Any binder for this target's chosen site has to satisfy several kinds of chemistry in a small space. Phe173, Val175, Leu165 and Ala166 offer greasy surface, while Glu120 and Arg132 place opposite charges on neighbouring strands. Gln136 and Gln138 want polar partners, and the loops add Pro172, Gly167 and Pro188. The target is a heme NO-binding domain-containing protein from Acidiphilium, and the binder is a nanobody, numbered sequentially along its chain. All structures here are computed models, and every change in binding was judged by a structure prediction model's interface score; nothing was tested in the lab.

Target sequence: MIGLIPFLVDRFTTSHCGGDARQTILTACGQPPDFEFNIAQTYDDDLCRTVITAMAARTGLTVPDLYDRLGVFFLDWLAENLGSLFVGAEDTASFLMRLPIVYNSFAGTARGSGLQGAFEVVSVRPNGDHLRVTYQSQARFAGFYASFMRAVAAHFKQPIAINILAGDLDSPFCVFDVAALPVHPTPPSARQIYARDQPEVILCHGD

Starting nanobody: QVQLQESGGGLVQAGGSLRLSCAASGNILRFKVMGWYRQAPGKEREFVAAITLGGNTSYADSVKGRFTISRDNAKNTVYLQMNSLKPEDTAVYYCASIDFDYWGQGTQVTVSS

This is the structural model for those sequences.
Amino acid sequence: MIGLIPFLVDRFTTSHCGGDARQTILTACGQPPDFEFNIAQTYDDDLCRTVITAMAARTGLTVPDLYDRLGVFFLDWLAENLGSLFVGAEDTASFLMRLPIVYNSFAGTARGSGLQGAFEVVSVRPNGDHLRVTYQSQARFAGFYASFMRAVAAHFKQPIAINILAGDLDSPFCVFDVAALPVHPTPPSARQIYARDQPEVILCHGD
Amino acid sequence: QVQLQESGGGLVQAGGSLRLSCAASGNILRFKVMGWYRQAPGKEREFVAAITLGGNTSYADSVKGRFTISRDNAKNTVYLQMNSLKPEDTAVYYCASIDFDYWGQGTQVTVSS
Repeated sequence: MIGLIPFLVDRFTTSHCGGDARQTILTACGQPPDFEFNIAQTYDDDLCRTVITAMAARTGLTVPDLYDRLGVFFLDWLAENLGSLFVGAEDTASFLMRLPIVYNSFAGTARGSGLQGAFEVVSVRPNGDHLRVTYQSQARFAGFYASFMRAVAAHFKQPIAINILAGDLDSPFCVFDVAALPVHPTPPSARQIYARDQPEVILCHGD
Repeated sequence: QVQLQESGGGLVQAGGSLRLSCAASGNILRFKVMGWYRQAPGKEREFVAAITLGGNTSYADSVKGRFTISRDNAKNTVYLQMNSLKPEDTAVYYCASIDFDYWGQGTQVTVSS
């Protein structure tokens, strides 16, 4: 997998669990406790899932809950470090259409990877209100990307529906249907169909 | 510009077999995920099987072990081998480019008891 993913998963682990728990988690995943991830390198396809599973075991949180938190963390990191990605992205759909380019840029930086083309985004309606997002990777990280797309929708305050058309979240491929939902103007307290208002939580607190 | 055409449907007795074919009029290599869906009378369209360019497959639980999806990129064709057919497999079967939302016309499969 491209080095961006484990680099940010590691920063997420440190930020939400603290340095001691990070060292324990990395050791349990077969890494030295002082190991540093490099964005420009490639790593084993199962590494990030192994780290997330170890975090779930320590925190009592589910893997889907951790992916939701990781999705917000990733988006916040992109906003801070790759702010140009957001320039001219006026909505969720226009942002998601950029993901293959961003992914392939990091895959092209990873030496000897052959990891390009893991993502595809296609508008299936002339007005751009329906996307097909295709994920294909042996990393089997589709569950994270579902959560990340929900984080993007929350950022633009545009409710979306995400459905799986083929594959599943744990397989080497998954095809998502991503559709804009109408915003209901009448109930001002109407909830977004996705919740990105996650509380600040120390995931390894009480460990 | 791409058209998908299903064939191989028909009437078959329970326990029998059919092979569905889906021919594409364009280059099927541009479609990363091809698949089959079905719609029984009075029911919603449901997923049956999918195959990637890399040969990864996915099946609905109701057809696992009985149905096999395959892909011949040189012939621009996707196949669905259906074995041990049951009356509940009776439906119109649609070939699709799932990633581009292209659909065939459908082919009727009827399984008699």

The starting nanobody had no dependable modelled position on the target, so its contacts could not be read. It served as the first working design.

The first design carried K32L/T52N, one change in CDR1 and one in CDR2. It ranked worse by the score, and the working design stayed as it was. Leucine gives up lysine's positive charge, while asparagine is a slightly larger polar residue than threonine. Neither version was placed reliably, so no contact explains the drop.

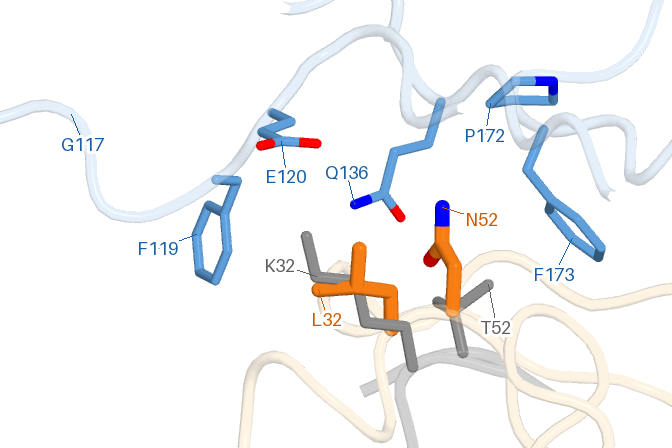
Close-up of K32L and T52N, with the old side chains in gray, the new ones in orange and the target's residues, including Glu120, Gln136 and Phe173, in blue. Throughout, dashed lines are the polar contacts of just the one model drawn; some don't hold up in repeat predictions, and the text doesn't count them.

Next came A50Q/F100G, in CDR2 and CDR3. Computed binding went down, and the changes were dropped. Position 50 gained a long polar side chain, and position 100 lost its aromatic ring altogether. With no trustworthy placement before or after, the model cannot say which of these mattered.

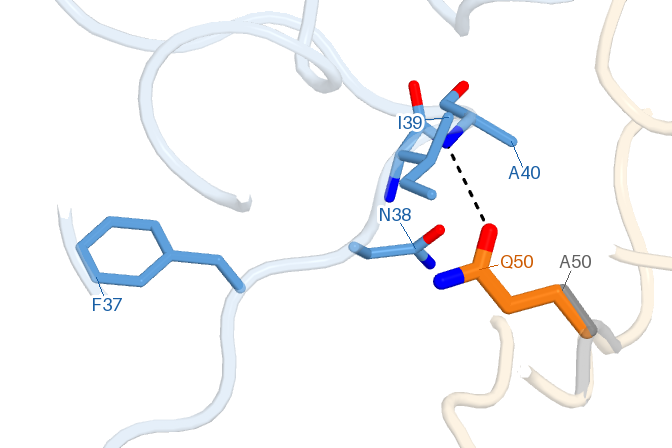
Close-up of A50Q, with the old binder laid onto the new pose, near the target's Phe37, Asn38, Ile39 and Ala40.

Another design combined V33P in CDR1 with F100W and D101E in CDR3. It came out behind in the prediction, so the working design was kept. Tryptophan preserves aromaticity and glutamate preserves negative charge, which makes proline, a residue that restricts the backbone, the sharpest departure. That is only a suspicion, because the three changes were made together and neither binder was confidently placed.

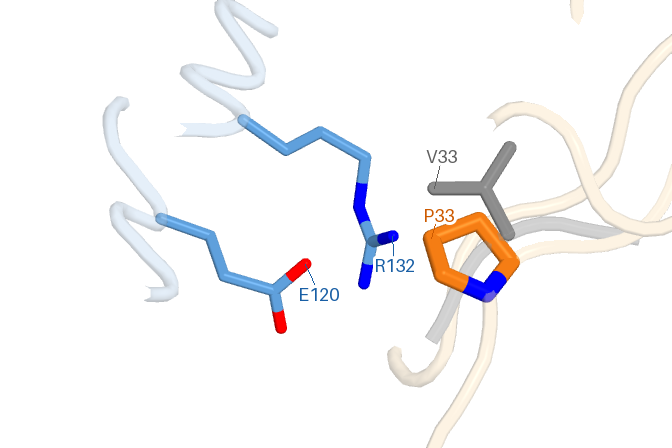
Close-up of V33P, with the old binder laid onto the new pose, near the target's Glu120 and Arg132.

T52Q/I98V/D101E paired a CDR2 change with two in CDR3. The result was inferior by the score, and the working design again stood. Valine is a little smaller than isoleucine, and glutamate is one carbon longer than aspartate, so both are mild swaps; glutamine is clearly bulkier than threonine. The contacts remained too uncertain to tie the loss to any of them.

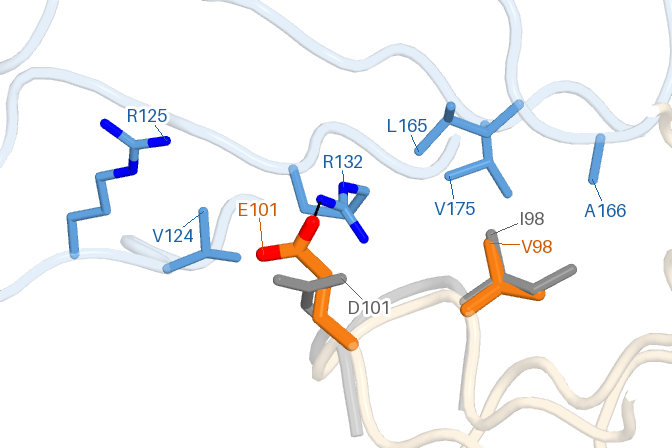
Close-up of I98V and D101E, near target residues including Arg125, Arg132, Leu165 and Val175.

The following design made K32V/D101S, which removed a positive charge from CDR1 and a negative one from CDR3. These changes were expected to hurt binding and were not carried forward. Losing charge could matter beside a target surface that carries both signs, but without a reliable pose this is a guess.

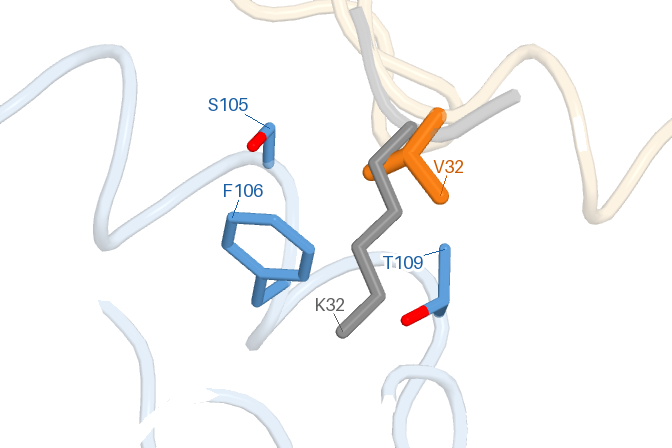
Close-up of K32V, with the old binder laid onto the new pose, near the target's Ser105, Phe106 and Thr109.

K32L/D99T also removed one charge of each sign, this time with leucine in CDR1 and threonine in CDR3. It ranked worse, leaving the working design in place. Threonine keeps some polarity at position 99 but no charge. Neither model showed interpretable contacts, so the cause stays open.

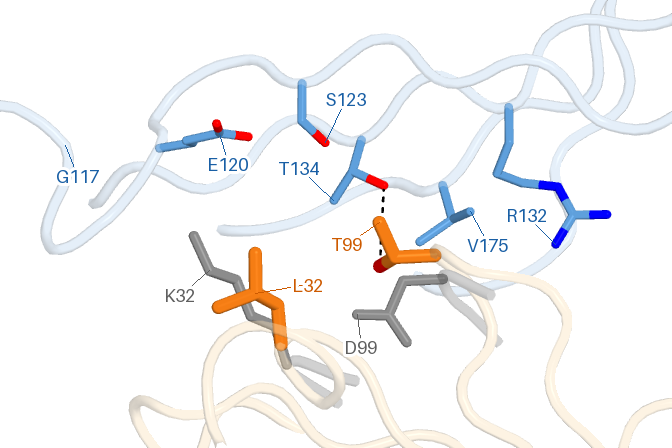
Close-up of K32L and D99T, near target residues including Glu120, Arg132 and Thr134.

Three CDR2 changes, A50V/T57G/S58I, were then made together. Predicted binding fell, and the working design was retained. Isoleucine at position 58 replaced a small polar side chain with a greasy one that cannot hydrogen-bond, while glycine at 57 removed a side chain. The modelled placement was too poor to apportion blame.

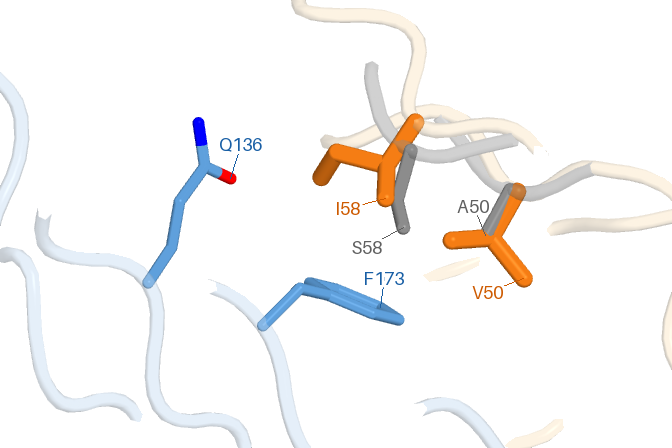
Close-up of A50V and S58I, with the old binder laid onto the new pose, near the target's Gln136 and Phe173.

In CDR3, D99K/D101F reversed one charge and exchanged another for an aromatic ring. This design was inferior by the score and was set aside. The loop lost both of these acidic groups at once, a large electrostatic change, yet no confident contacts existed on either side of the comparison to show what it cost.

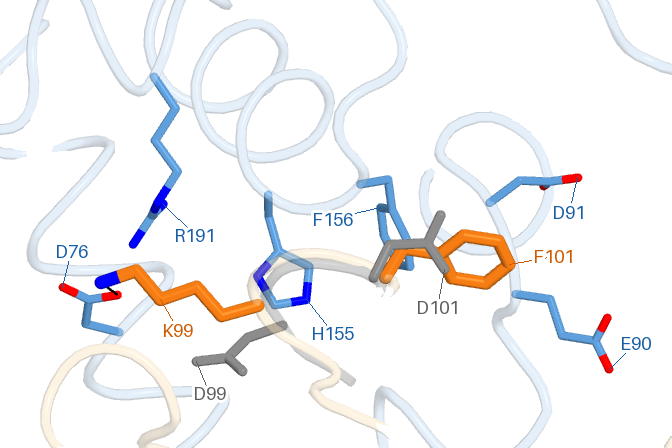
Close-up of D99K and D101F, with the old binder laid onto the new pose, near target residues including Asp76, Glu90, Asp91 and Arg191.

D99K/D101W kept the same lysine but put the larger tryptophan at position 101. It too was predicted to bind less well than the working design, which remained unchanged. Here again the acidic pair was gone, and again the model gave no firm placement from which to draw a reason.

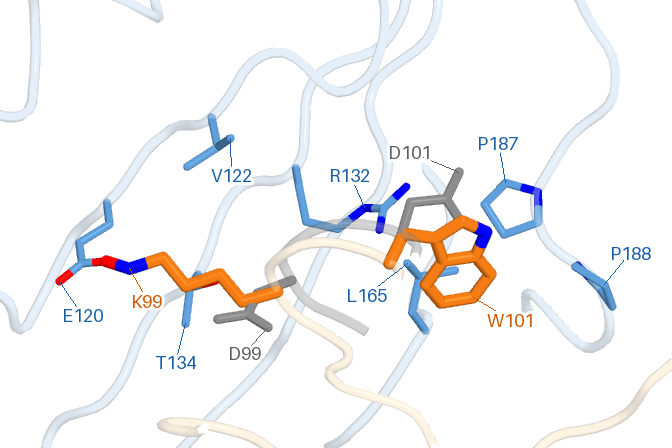
Close-up of D99K and D101W, near target residues including Glu120, Arg132, Thr134 and Pro188.

T52S/S58N/F100R altered two CDR2 positions and one in CDR3. Computed binding went up by a large margin, and this became the working design. The binder now had a readable pose: Ser52 lay against the target's Phe173, the Asn58 side chain hydrogen-bonded to the backbone of Gly167 while touching Gly167 and Phe173, and Arg100 rested on Val122. A plausible contributor is asparagine's ability to make that polar contact, but the three changes were not separated.

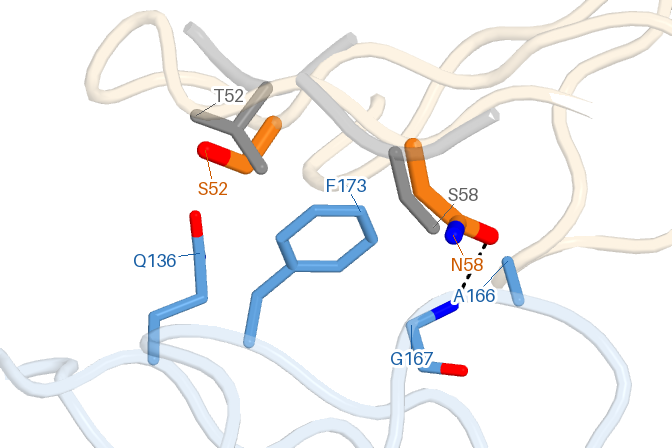
Close-up of T52S and S58N, near the target's Gln136, Ala166, Gly167 and Phe173.

L53V/D101G changed one residue in CDR2 and one in CDR3. It ranked far worse, and the working design was kept. Before the change, the backbone of Leu53 hydrogen-bonded to Gln136, and Asp101 formed a salt bridge with Arg132 while touching Val124. Afterwards the confident pose was lost. Glycine has no charge to offer the arginine, which probably contributed, though the valine change was made alongside it.

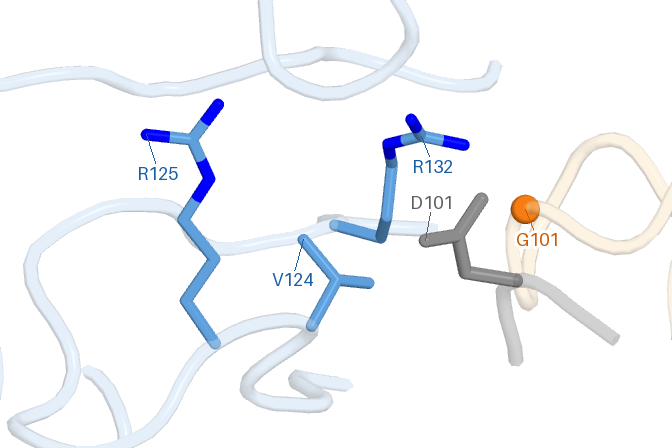
Close-up of D101G, near the target's Val124, Arg125 and Arg132.

The next design, L53T/N56D, stayed within CDR2. It came out far ahead in the prediction and was carried forward. Leu53 had reached Gln136 only through its backbone; Thr53 hydrogen-bonded to it with its side chain. Asp56 kept the contacts Asn56 had made with Pro172 and Phe173 and added a hydrogen bond to Gln138. Elsewhere, Lys32 gained a hydrogen bond to the backbone of Gly117, and Tyr37 lost one to the backbone of Leu165. Polar side chains opposite the two glutamines likely helped, without showing which change did more.

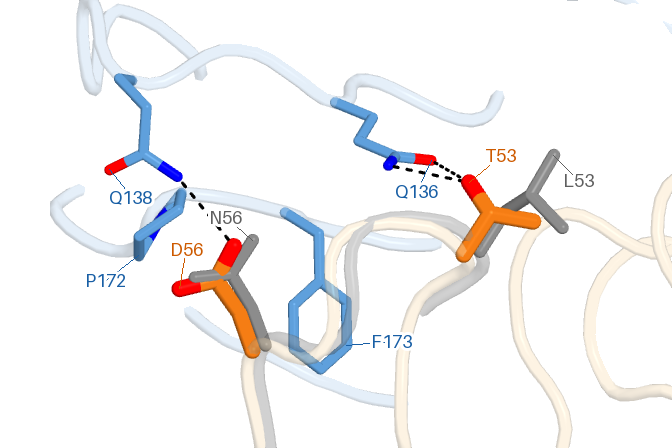
Close-up of L53T and N56D, near the target's Gln136, Gln138, Pro172 and Phe173.

F31L/G54Y joined a CDR1 change to one in CDR2. Binding was predicted to improve, and the pair entered the working design. Position 31 had no steady contact with the target before or after. At position 54, glycine had made only marginal contact with Gln136, whereas tyrosine lay firmly against it. Thr53 also gained a backbone hydrogen bond to Gln136, while Lys32 lost its bond to Gly117. Tyrosine's larger surface is the likelier source of the gain, though the two changes were not tested apart.

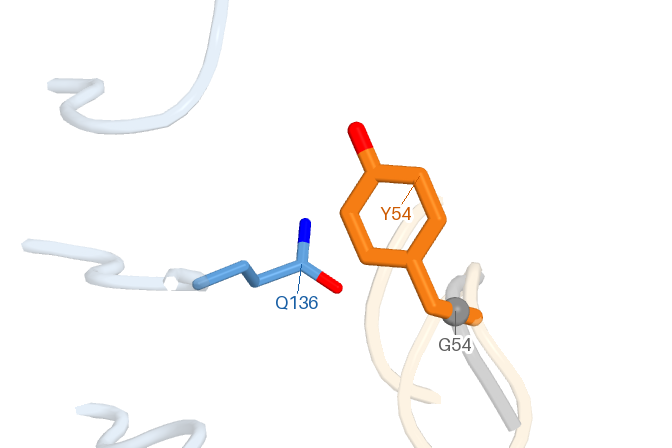
Close-up of G54Y, near the target's Gln136.

D56H/N58K replaced two CDR2 residues that both touched the target. The design was expected to bind far less well, and it was rejected. His56 kept the hydrogen bond to Gln138 and the contacts with Pro172 and Phe173. Lys58 formed a salt bridge with Asp168 but gave up asparagine's hydrogen bond to Gly167. Framework contacts also disappeared: Tyr37 and Arg45 with Pro188, and the Phe47 backbone with Ser189. The new salt bridge apparently did not make up for these losses, though the two changes cannot be untangled.

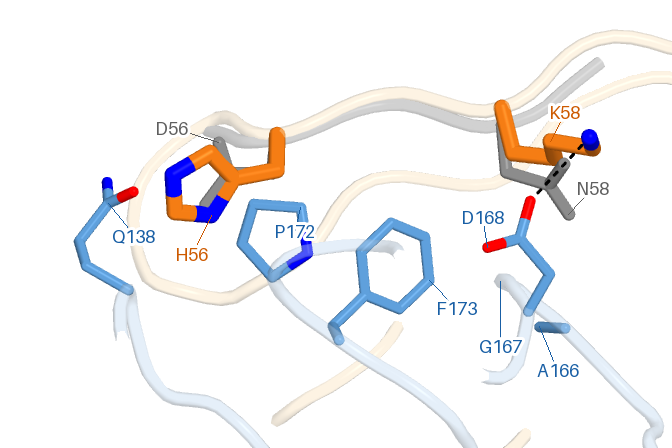
Close-up of D56H and N58K, near target residues including Gln138, Gly167, Asp168 and Phe173.

Y54S/D56M altered two more CDR2 contact residues. It scored far worse, and the working design was left alone. Ser54 had little hold on Gln136 compared with tyrosine. Met56 touched Gln138, Pro172 and Phe173 but lost aspartate's hydrogen bond to Gln138. New hydrogen bonds from Tyr37 to the Leu165 backbone and from Ser52 to Gln136 did not rescue the score. Lost aromatic surface and lost polarity are both reasonable explanations, and this design cannot divide the cost between them.

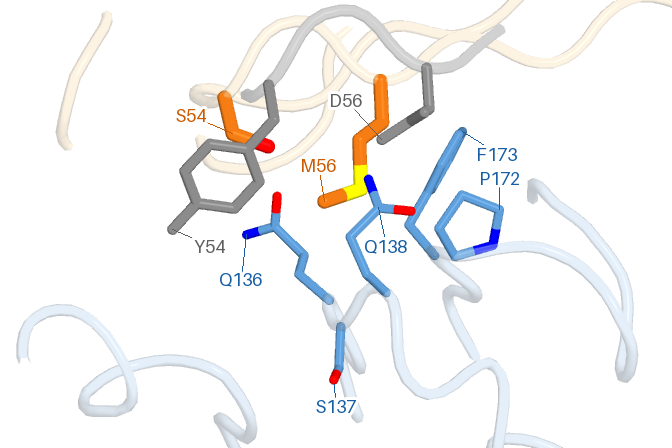
Close-up of Y54S and D56M, near the target's Gln136, Ser137, Gln138, Pro172 and Phe173.

The best design overall was therefore the one completed by F31L/G54Y. It ranked far better than the start, with a confidently predicted interface, and carried F31L, T52S, L53T, G54Y, N56D, S58N and F100R.

Final nanobody: QVQLQESGGGLVQAGGSLRLSCAASGNILRLKVMGWYRQAPGKEREFVAAISTYGDTNYADSVKGRFTISRDNAKNTVYLQMNSLKPEDTAVYYCASIDRDYWGQGTQVTVSS

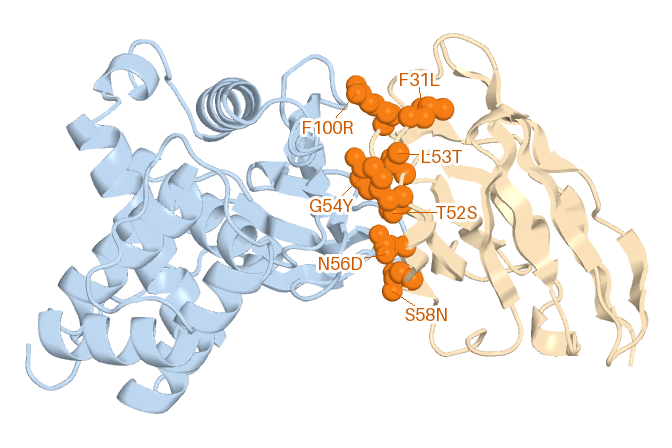
The whole final complex, with the target in pale blue, the binder in pale orange and the side chains that differ from the start shown as orange spheres.

The predictions favor a binder that meets this target mainly through CDR2 and CDR3. In CDR2, they favor a small residue at 52 beside Phe173, threonine at 53 and tyrosine at 54 for Gln136, aspartate at 56 for Gln138, and asparagine at 58 for the Gly167 backbone. Lysine at 58 and methionine at 56 are best avoided, with some doubt, since each was tried alongside another change. Histidine at 56 kept its local contacts, so its own effect is unclear.

In CDR3, the favored pattern is an acidic residue at 101 facing Arg125 and Arg132, a greasy one at 98 against Leu165, Ala166 and Val175, and arginine at 100 along Val122. Glycine at 101 looks unwise, again with a partner change in play. Asp99 touches Thr134 but sits close to the like-charged Glu120; its replacements were tried only before there was a readable pose, so that position remains unsettled. In CDR1, Lys32 pairs with Glu120 and Val33 meets Phe173 and Val175, which argues for keeping a positive charge and a greasy side chain there. Finally, the framework contacts with Pro188 and Ser189 deserve protection, because they vanished in one of the designs that scored far worse.